# Reading a Nanobody Interface, One Edit at a Time

The most distinctive feature of this site is a tyrosine near the start of the target's last helix, with a glutamate beside it and a proline just before. The target is the nickel insertion protein from Bacillaceae, and the binder is a nanobody, a single antibody domain that makes contact mainly through its loops (CDRs). Structures and outcomes alike are computed: each verdict rests on how favorable the modelled interface looks, and nothing here is measured.

Target sequence: MEYERGDLQKDFGKGNCCIKTPYGTIRFKQGMMDGRVIRQFPEYGDVKDPARKHEVPFYEVYSAALTSL

Starting nanobody sequence: QVQLQESGGGLVQAGGSLRLSCAASRSLDSLNAMNWYRQPPGMQRELVATIYNYGATSYADSVKGRFTISRDRARNTVYLQMNSLKPEDTGVYYCNALRVNFALMRVISYWGQGTQVTVSS

A model of the two together, with the target as the first chain:
């Protein structure tokens, strides 16, 4: 239920917040406009490095992060 | 649109085993994750197990070591092998598929109708 409402948005509070996946813990950044969070996206390096380590595509780790929100 | 159909539920004695199946109407390769959820009587639905497209899995602490999620790509089917069943495992088990639209950064969720699992003491 909550996934269908959130559009990949989660309140992490201040600073980077983390989502656990089988590939590792992924930090999320917030995109801001006028003091409001307008989007959330995973830290590039936190996706790239586990993808290389686990020998899986970048999109696999990226989607694991997004589907775990 | 993805259609999901669960099967394999039933009544089983404590300590017994069941294998649930979830047939998908699309290739599993087009889905980013497949989940099993369960809803115990009078309680909220809870995540039980996940399998990702490249084969990584994760489990709720309450089922680790007893349940195994797996798949058969040729049959577009995901399984949940449930061993050492306990009465607290009783509930309706739902198959769930997740597809990510990366352009929109959206997760699209599809649900099956559920299959009843009852574990008697």
């Amino acid at each position: 239920m909550e996934y269908e409402r959130g559009d990949l948005q989660k309140d992490f509070g201040k600073g980077n917040c983390c989502i656990k996946t089988p590939y590792g813990t992924i930090r999320f950044k917030q995109g801001m406009m006028d003091g409001r969070v307008i989007r959330q996206f995973p830290e590039y390096g936190d996706v790239k490095d586990p993808a290389r380590k686990h020998e899986v595509p970048f999109y696999e780790v990226y989607s694991a992060a997004l589907t775990s929100l | 649109q993805v259609q999901l159909q669960e099967s394999g539920g039933g009544l089983v004695q404590a300590g017994g085993s069941l294998r649930l199946s979830c047939a998908a109407s699309r290739s599993l390769d087009s889905l980013n994750a497949m989940n099993w959820y369960r809803q115990p009587p009078g309680m909220q639905r809870e995540l039980v197990a996940t399998i990702y497209n490249y084969g990584a899995t994760s489990y709720a602490d309450s089922v680790k070591g007893r349940f195994t999620i797996s798949r058969d790509r040729a049959r577009n089917t995901v399984y949940l092998q449930m061993n050492s069943l306990k009465p607290e495992d009783t509930g309706v088990y739902y198959c769930n598929a997740l597809r990510v639209n990366f352009a929109l950064m959206r997760v699209i969720s599809y649900w099956g109708q559920g299959t009843q699992v009852t574990v008697s003491s």

Residues are numbered sequentially along each chain. The tyrosine is target Y59, its neighbor E60. Further along the helix come Y62, S63, L66 and T67, a mixed greasy and polar face. Beside it lie the loop residues P22, Y23, V56 and P57, and the target's first residues, M1 to L8, which include the acidic E2 and E4. Each variant below is compared with the incumbent, the best design so far.

## F102W

The first variant carries F102W, in CDR3. The F102W form of the binder is predicted to grip the target less tightly, so the incumbent stays. F102 lies against target Y59, Y62, S63 and L66, a largely hydrophobic patch. The model cannot place W102 reliably, so its new contacts are unknown. Tryptophan is aromatic too, but larger, and its bulk may be hard to fit here.

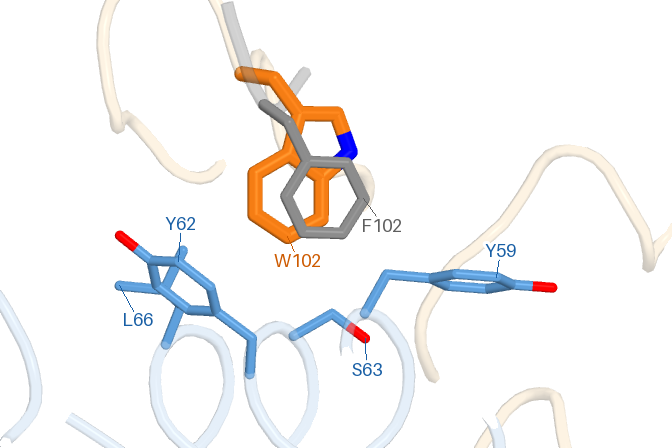
Close-up of F102W with target residues Y59, Y62, S63 and L66; the old side chain is gray, the new one orange and the target blue. Each close-up shows one of several predicted models, with close polar atoms joined by dashes; a bond that most other predictions lack is treated as absent in the text.

## Y52F

This variant carries Y52F, in CDR2. Its predicted affinity for the target is far lower than the incumbent's, and the edit is dropped. Y52 packs against target P22 and A64 and hydrogen-bonds to S68. Phenylalanine keeps the ring but lacks the hydroxyl, so losing that bond may contribute. With no dependable pose for F52, the size of the drop remains unexplained.

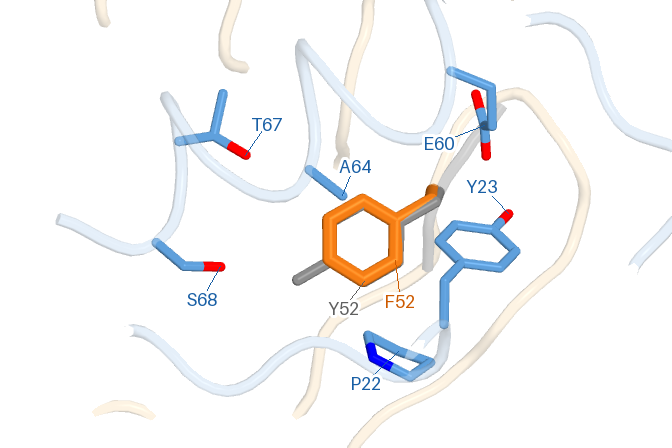
Close-up of Y52F, laid onto the earlier design's pose, with target residues P22, A64 and S68 among those drawn.

## Y54R

This variant carries Y54R, also in CDR2. The edit leaves a binder predicted to be weaker, and the incumbent stands. Y54 packs on target V56, P57, Y59 and E60, with hydrogen bonds to Y59 and, through its own backbone, to E60. Arginine brings a positive charge near E60 but no aromatic ring, and the ring may matter more among these neighbors. The position of R54 is too uncertain to test that idea.

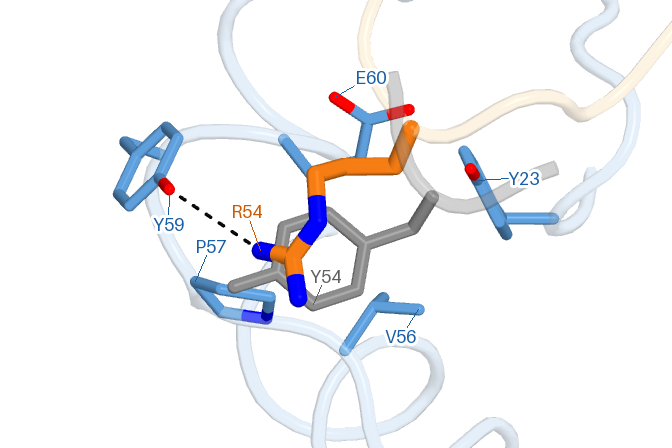
Close-up of Y54R with target residues V56, P57, Y59 and E60 among those drawn.

## L98K

This variant carries L98K, in CDR3. The L98K form is predicted to grip the target more tightly, and it becomes the new incumbent. Both L98 and K98 pack on target T67, so the local contact hardly changes. Elsewhere, V100 now reaches L66 and W111 reaches E2. Lysine's positive charge may suit a neighborhood that includes the acidic E4, though no direct contact with E4 appears.

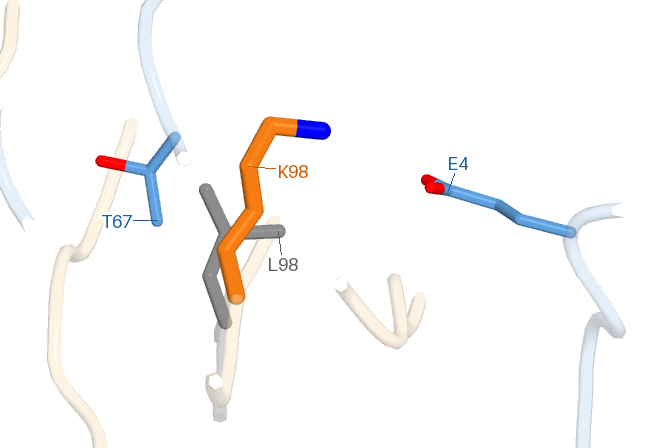
Close-up of L98K with target residues E4 and T67.

## R106K

This variant carries R106K, in CDR3. Its predicted affinity for the target is similar to the incumbent's, and the edit is not carried forward. R106 only grazes target G6 and L8, and K106 has no lasting contact at all. Several neighbors also lose contacts: F102 with S63, V107 with L8, and W111 with E2. A side chain that contributes so little can probably be exchanged cheaply, but the contacts do not show why those other losses cost nothing.

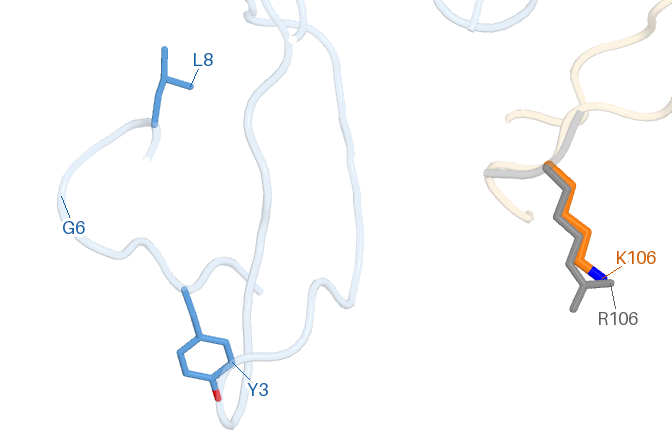
Close-up of R106K with target residues Y3, G6 and L8.

## K98S

This variant returns to CDR3 with K98S. The edit leaves a binder predicted to be weaker, so K98 stays. S98 still packs on target T67, as K98 does, but V107 loses L8 and W111 loses E2. Serine is short and uncharged, which fits the idea that lysine's charge helps at this position.

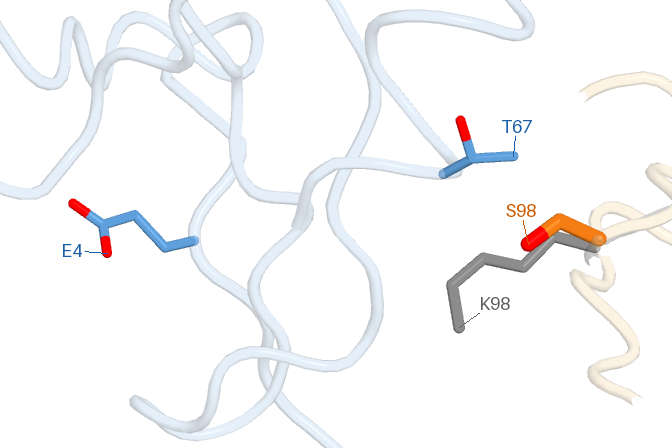
Close-up of K98S with target residues E4 and T67.

## N32G

This variant carries N32G, in CDR1. The N32G form is predicted to grip the target less tightly, and the incumbent stays. N32 packs on target S63, a polar side chain meeting a polar neighbor. Glycine has no side chain to offer, and the contact disappears, which may account for the loss. F102 also gives up S63, and W111 gives up E2.

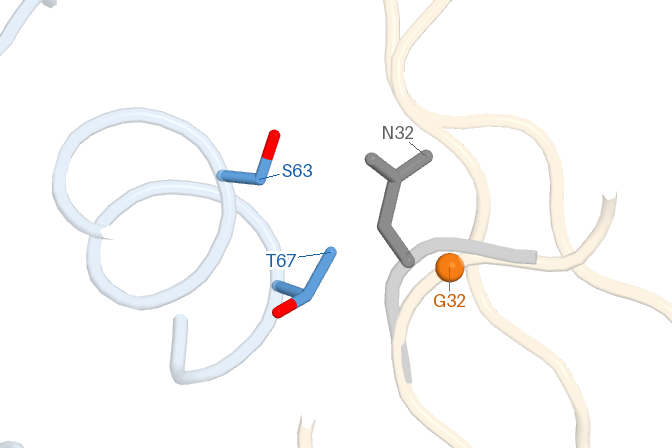
Close-up of N32G with target residues S63 and T67.

## Y52F, a Second Time

This variant carries Y52F once more, now in a binder that has K98. Its predicted affinity for the target is higher than the incumbent's, and F52 is carried forward. F52 keeps the packing on target P22 and A64 and gives up the hydrogen bond to S68. The ring's hydrophobic contact may therefore be the larger part of this residue's value. The same edit fared far worse in the starting design; K98 is the only difference between the two backgrounds, but the contacts do not show how it would reverse the result.

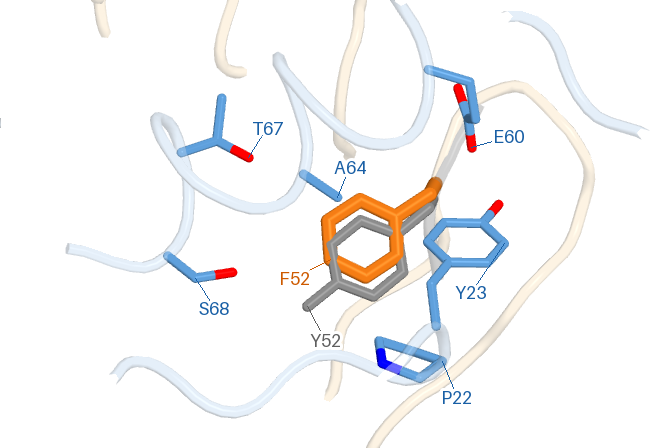
Close-up of Y52F, with target residues P22, A64 and S68 among those drawn.

## V107R

This variant carries V107R, in CDR3. The edit leaves a binder predicted to be weaker, and V107 stays. In the incumbent, V107 packs on target L66. R107 packs on T67 instead, and its side chain hydrogen-bonds to the backbone of L66, while M105 loses Y62. The new bond does not rescue the design, perhaps because a charged side chain is a poor match for a greasy spot.

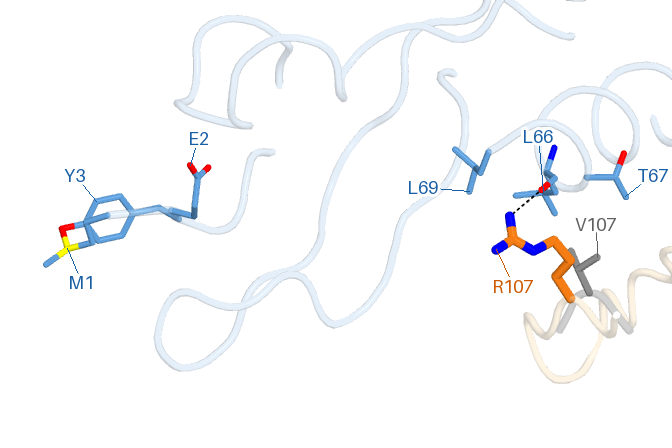
Close-up of V107R, with target residues L66 and T67 among those drawn.

## N53L

This variant carries N53L, in CDR2. The N53L form is predicted to grip the target more tightly and becomes the new incumbent. N53 just brushes target E60, while L53 brushes both E60 and Y59. Leucine's longer hydrocarbon side chain may offer Y59 slightly more, but contacts this light explain little of the gain.

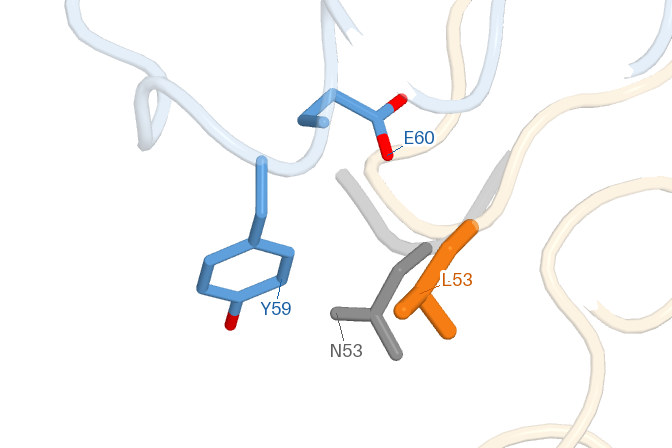
Close-up of N53L with target residues Y59 and E60.

## S109A

This variant carries S109A, in CDR3. Its predicted affinity for the target is similar to the incumbent's, and S109 is kept. Both side chains lightly touch target Y3, E4 and R5, so the serine hydroxyl seems to add little. Elsewhere, the side chain of K98 gains a hydrogen bond to the backbone of T67, without a visible benefit overall.

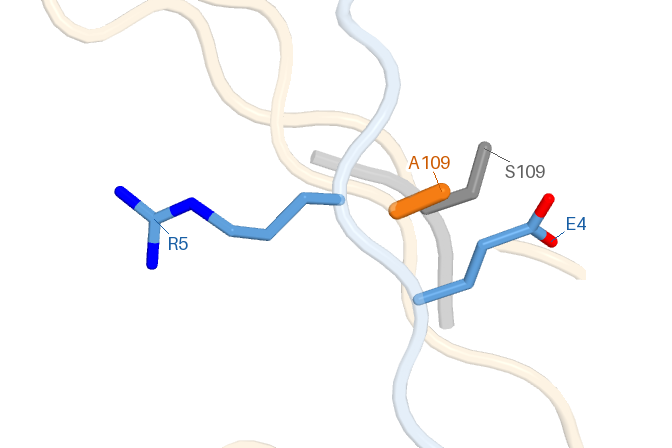
Close-up of S109A with target residues E4 and R5.

## L53K

This variant carries L53K, in CDR2. The edit leaves a binder predicted to be equally good, so L53 remains. K53 lightly touches target E60 but no longer Y59. The whole pose shifts, and Y54 loses both its packing on Y59 and its hydrogen bond there. Lysine's charge opposite E60 may offset those losses.

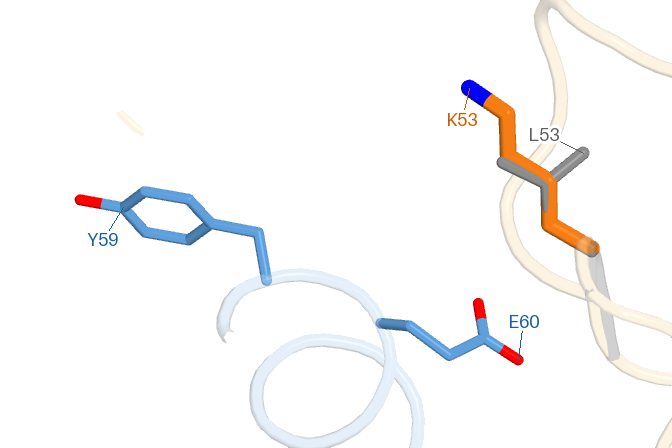
Close-up of L53K with target residues Y59 and E60.

## Y54H

This variant carries Y54H, in CDR2. The Y54H form is predicted to grip the target less tightly, and Y54 stays. H54 still packs on target P57, Y59 and E60, keeps the backbone hydrogen bond to E60, and adds one from its side chain. It loses the packing on V56 and the hydrogen bond to Y59. Histidine's smaller ring may not fill the place of tyrosine's.

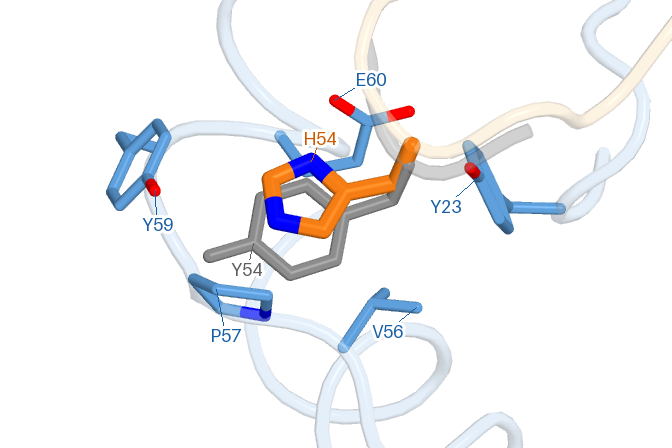
Close-up of Y54H with target residues V56, P57, Y59 and E60 among those drawn.

## V107Q

This variant carries V107Q, in CDR3. Its predicted affinity for the target is lower than the incumbent's, and V107 stays. V107 packs on target L8, L66 and T67; Q107 keeps only L8. As with arginine at this position, a polar side chain seems ill suited to neighbors that include two leucines.

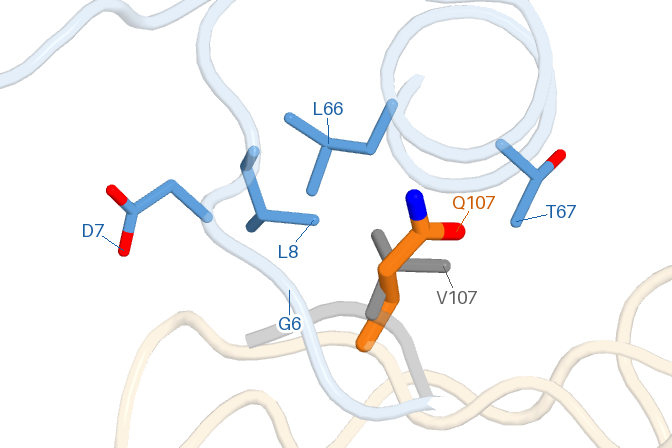
Close-up of V107Q, with target residues L8, L66 and T67 among those drawn.

## Y110F

This variant carries Y110F, in CDR3. The edit leaves a binder predicted to be equally good, and Y110 is kept. Y110 packs on target E2, whereas F110 has no lasting contact. That contact, at the edge of the interface, may be worth little.

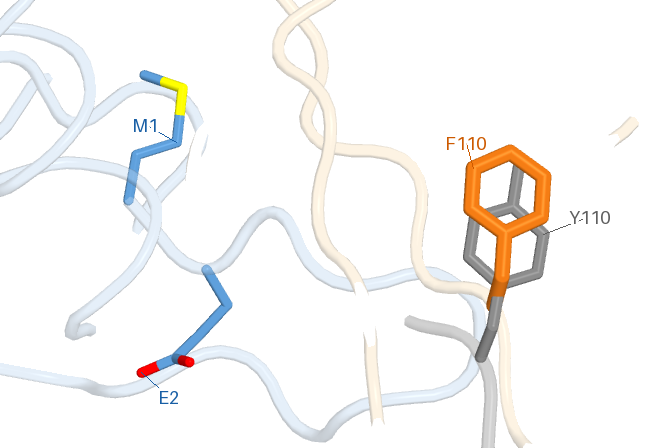
Close-up of Y110F with target residues M1 and E2.

## T57Q

This variant carries T57Q, in CDR2. The T57Q form is predicted to grip the target just as tightly, and T57 is kept. Both side chains merely skim target P22. Glutamine's extra length brings no firmer contact, which fits the unchanged result.

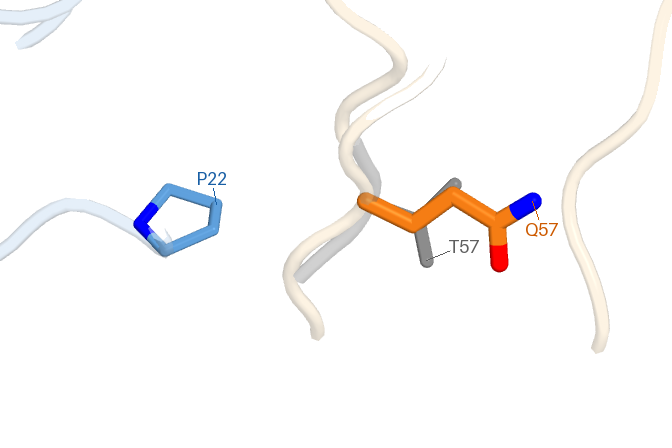
Close-up of T57Q with target residue P22.

## R106Q

This variant carries R106Q, in CDR3. Its predicted affinity for the target is similar to the incumbent's, and R106 stays. The faint touch on target G6 and L8 disappears, while Q3 of the binder now packs on M1. Like lysine before it, glutamine suggests that arginine's side chain is not essential here.

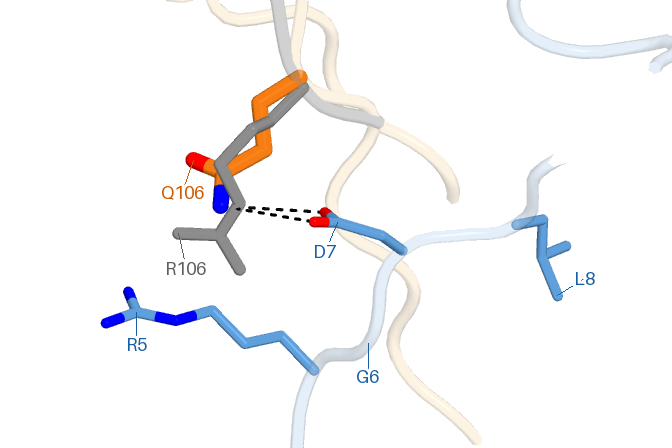
Close-up of R106Q, with target residues G6 and L8 among those drawn.

## The Final Design

The best design carries L98K, Y52F and N53L together, and its predicted affinity is far higher than the starting nanobody's.

Final nanobody sequence: QVQLQESGGGLVQAGGSLRLSCAASRSLDSLNAMNWYRQPPGMQRELVATIFLYGATSYADSVKGRFTISRDRARNTVYLQMNSLKPEDTGVYYCNAKRVNFALMRVISYWGQGTQVTVSS

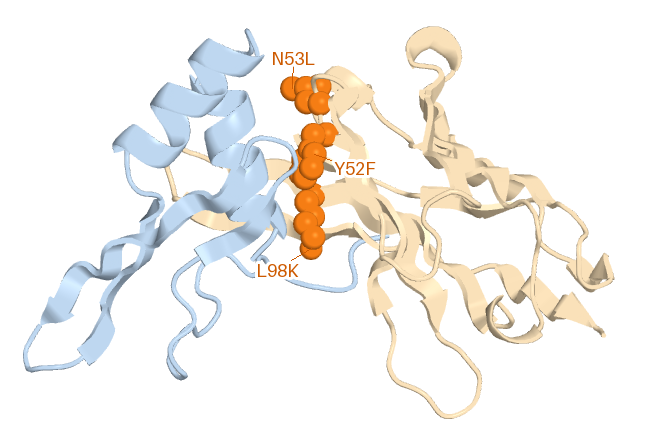
The whole final complex, with the target pale blue, the binder pale orange and the side chains that differ from the start shown as orange spheres.

## What This Target Wants from a Binder

The predictions favor a large aromatic residue at binder position 54, where tyrosine meets V56, P57, Y59 and E60; neither arginine nor the smaller histidine replaces it. At 107 they favor a compact hydrophobic side chain against L8 and L66, and both polar replacements fare worse. Position 102 favors phenylalanine over tryptophan, and position 32 favors asparagine over glycine beside S63.

At 98, lysine is preferred to both leucine and serine, consistent with a benefit from positive charge near the target's acidic start. At 52, an aromatic ring against P22 and A64 is the common thread, but the choice between tyrosine and phenylalanine reverses with the background, so that lesson stays tentative. At 53, leucine improves on asparagine and lysine matches leucine, so a longer side chain may help, whether greasy or charged.

Positions 57, 106, 109 and 110 tolerate the changes tried, which makes them unlikely places for large gains from similar swaps. What the predictions advise against is putting polar groups into the leucine-lined pocket, trimming the tyrosine at 54, or trusting a new hydrogen bond to make up for lost packing.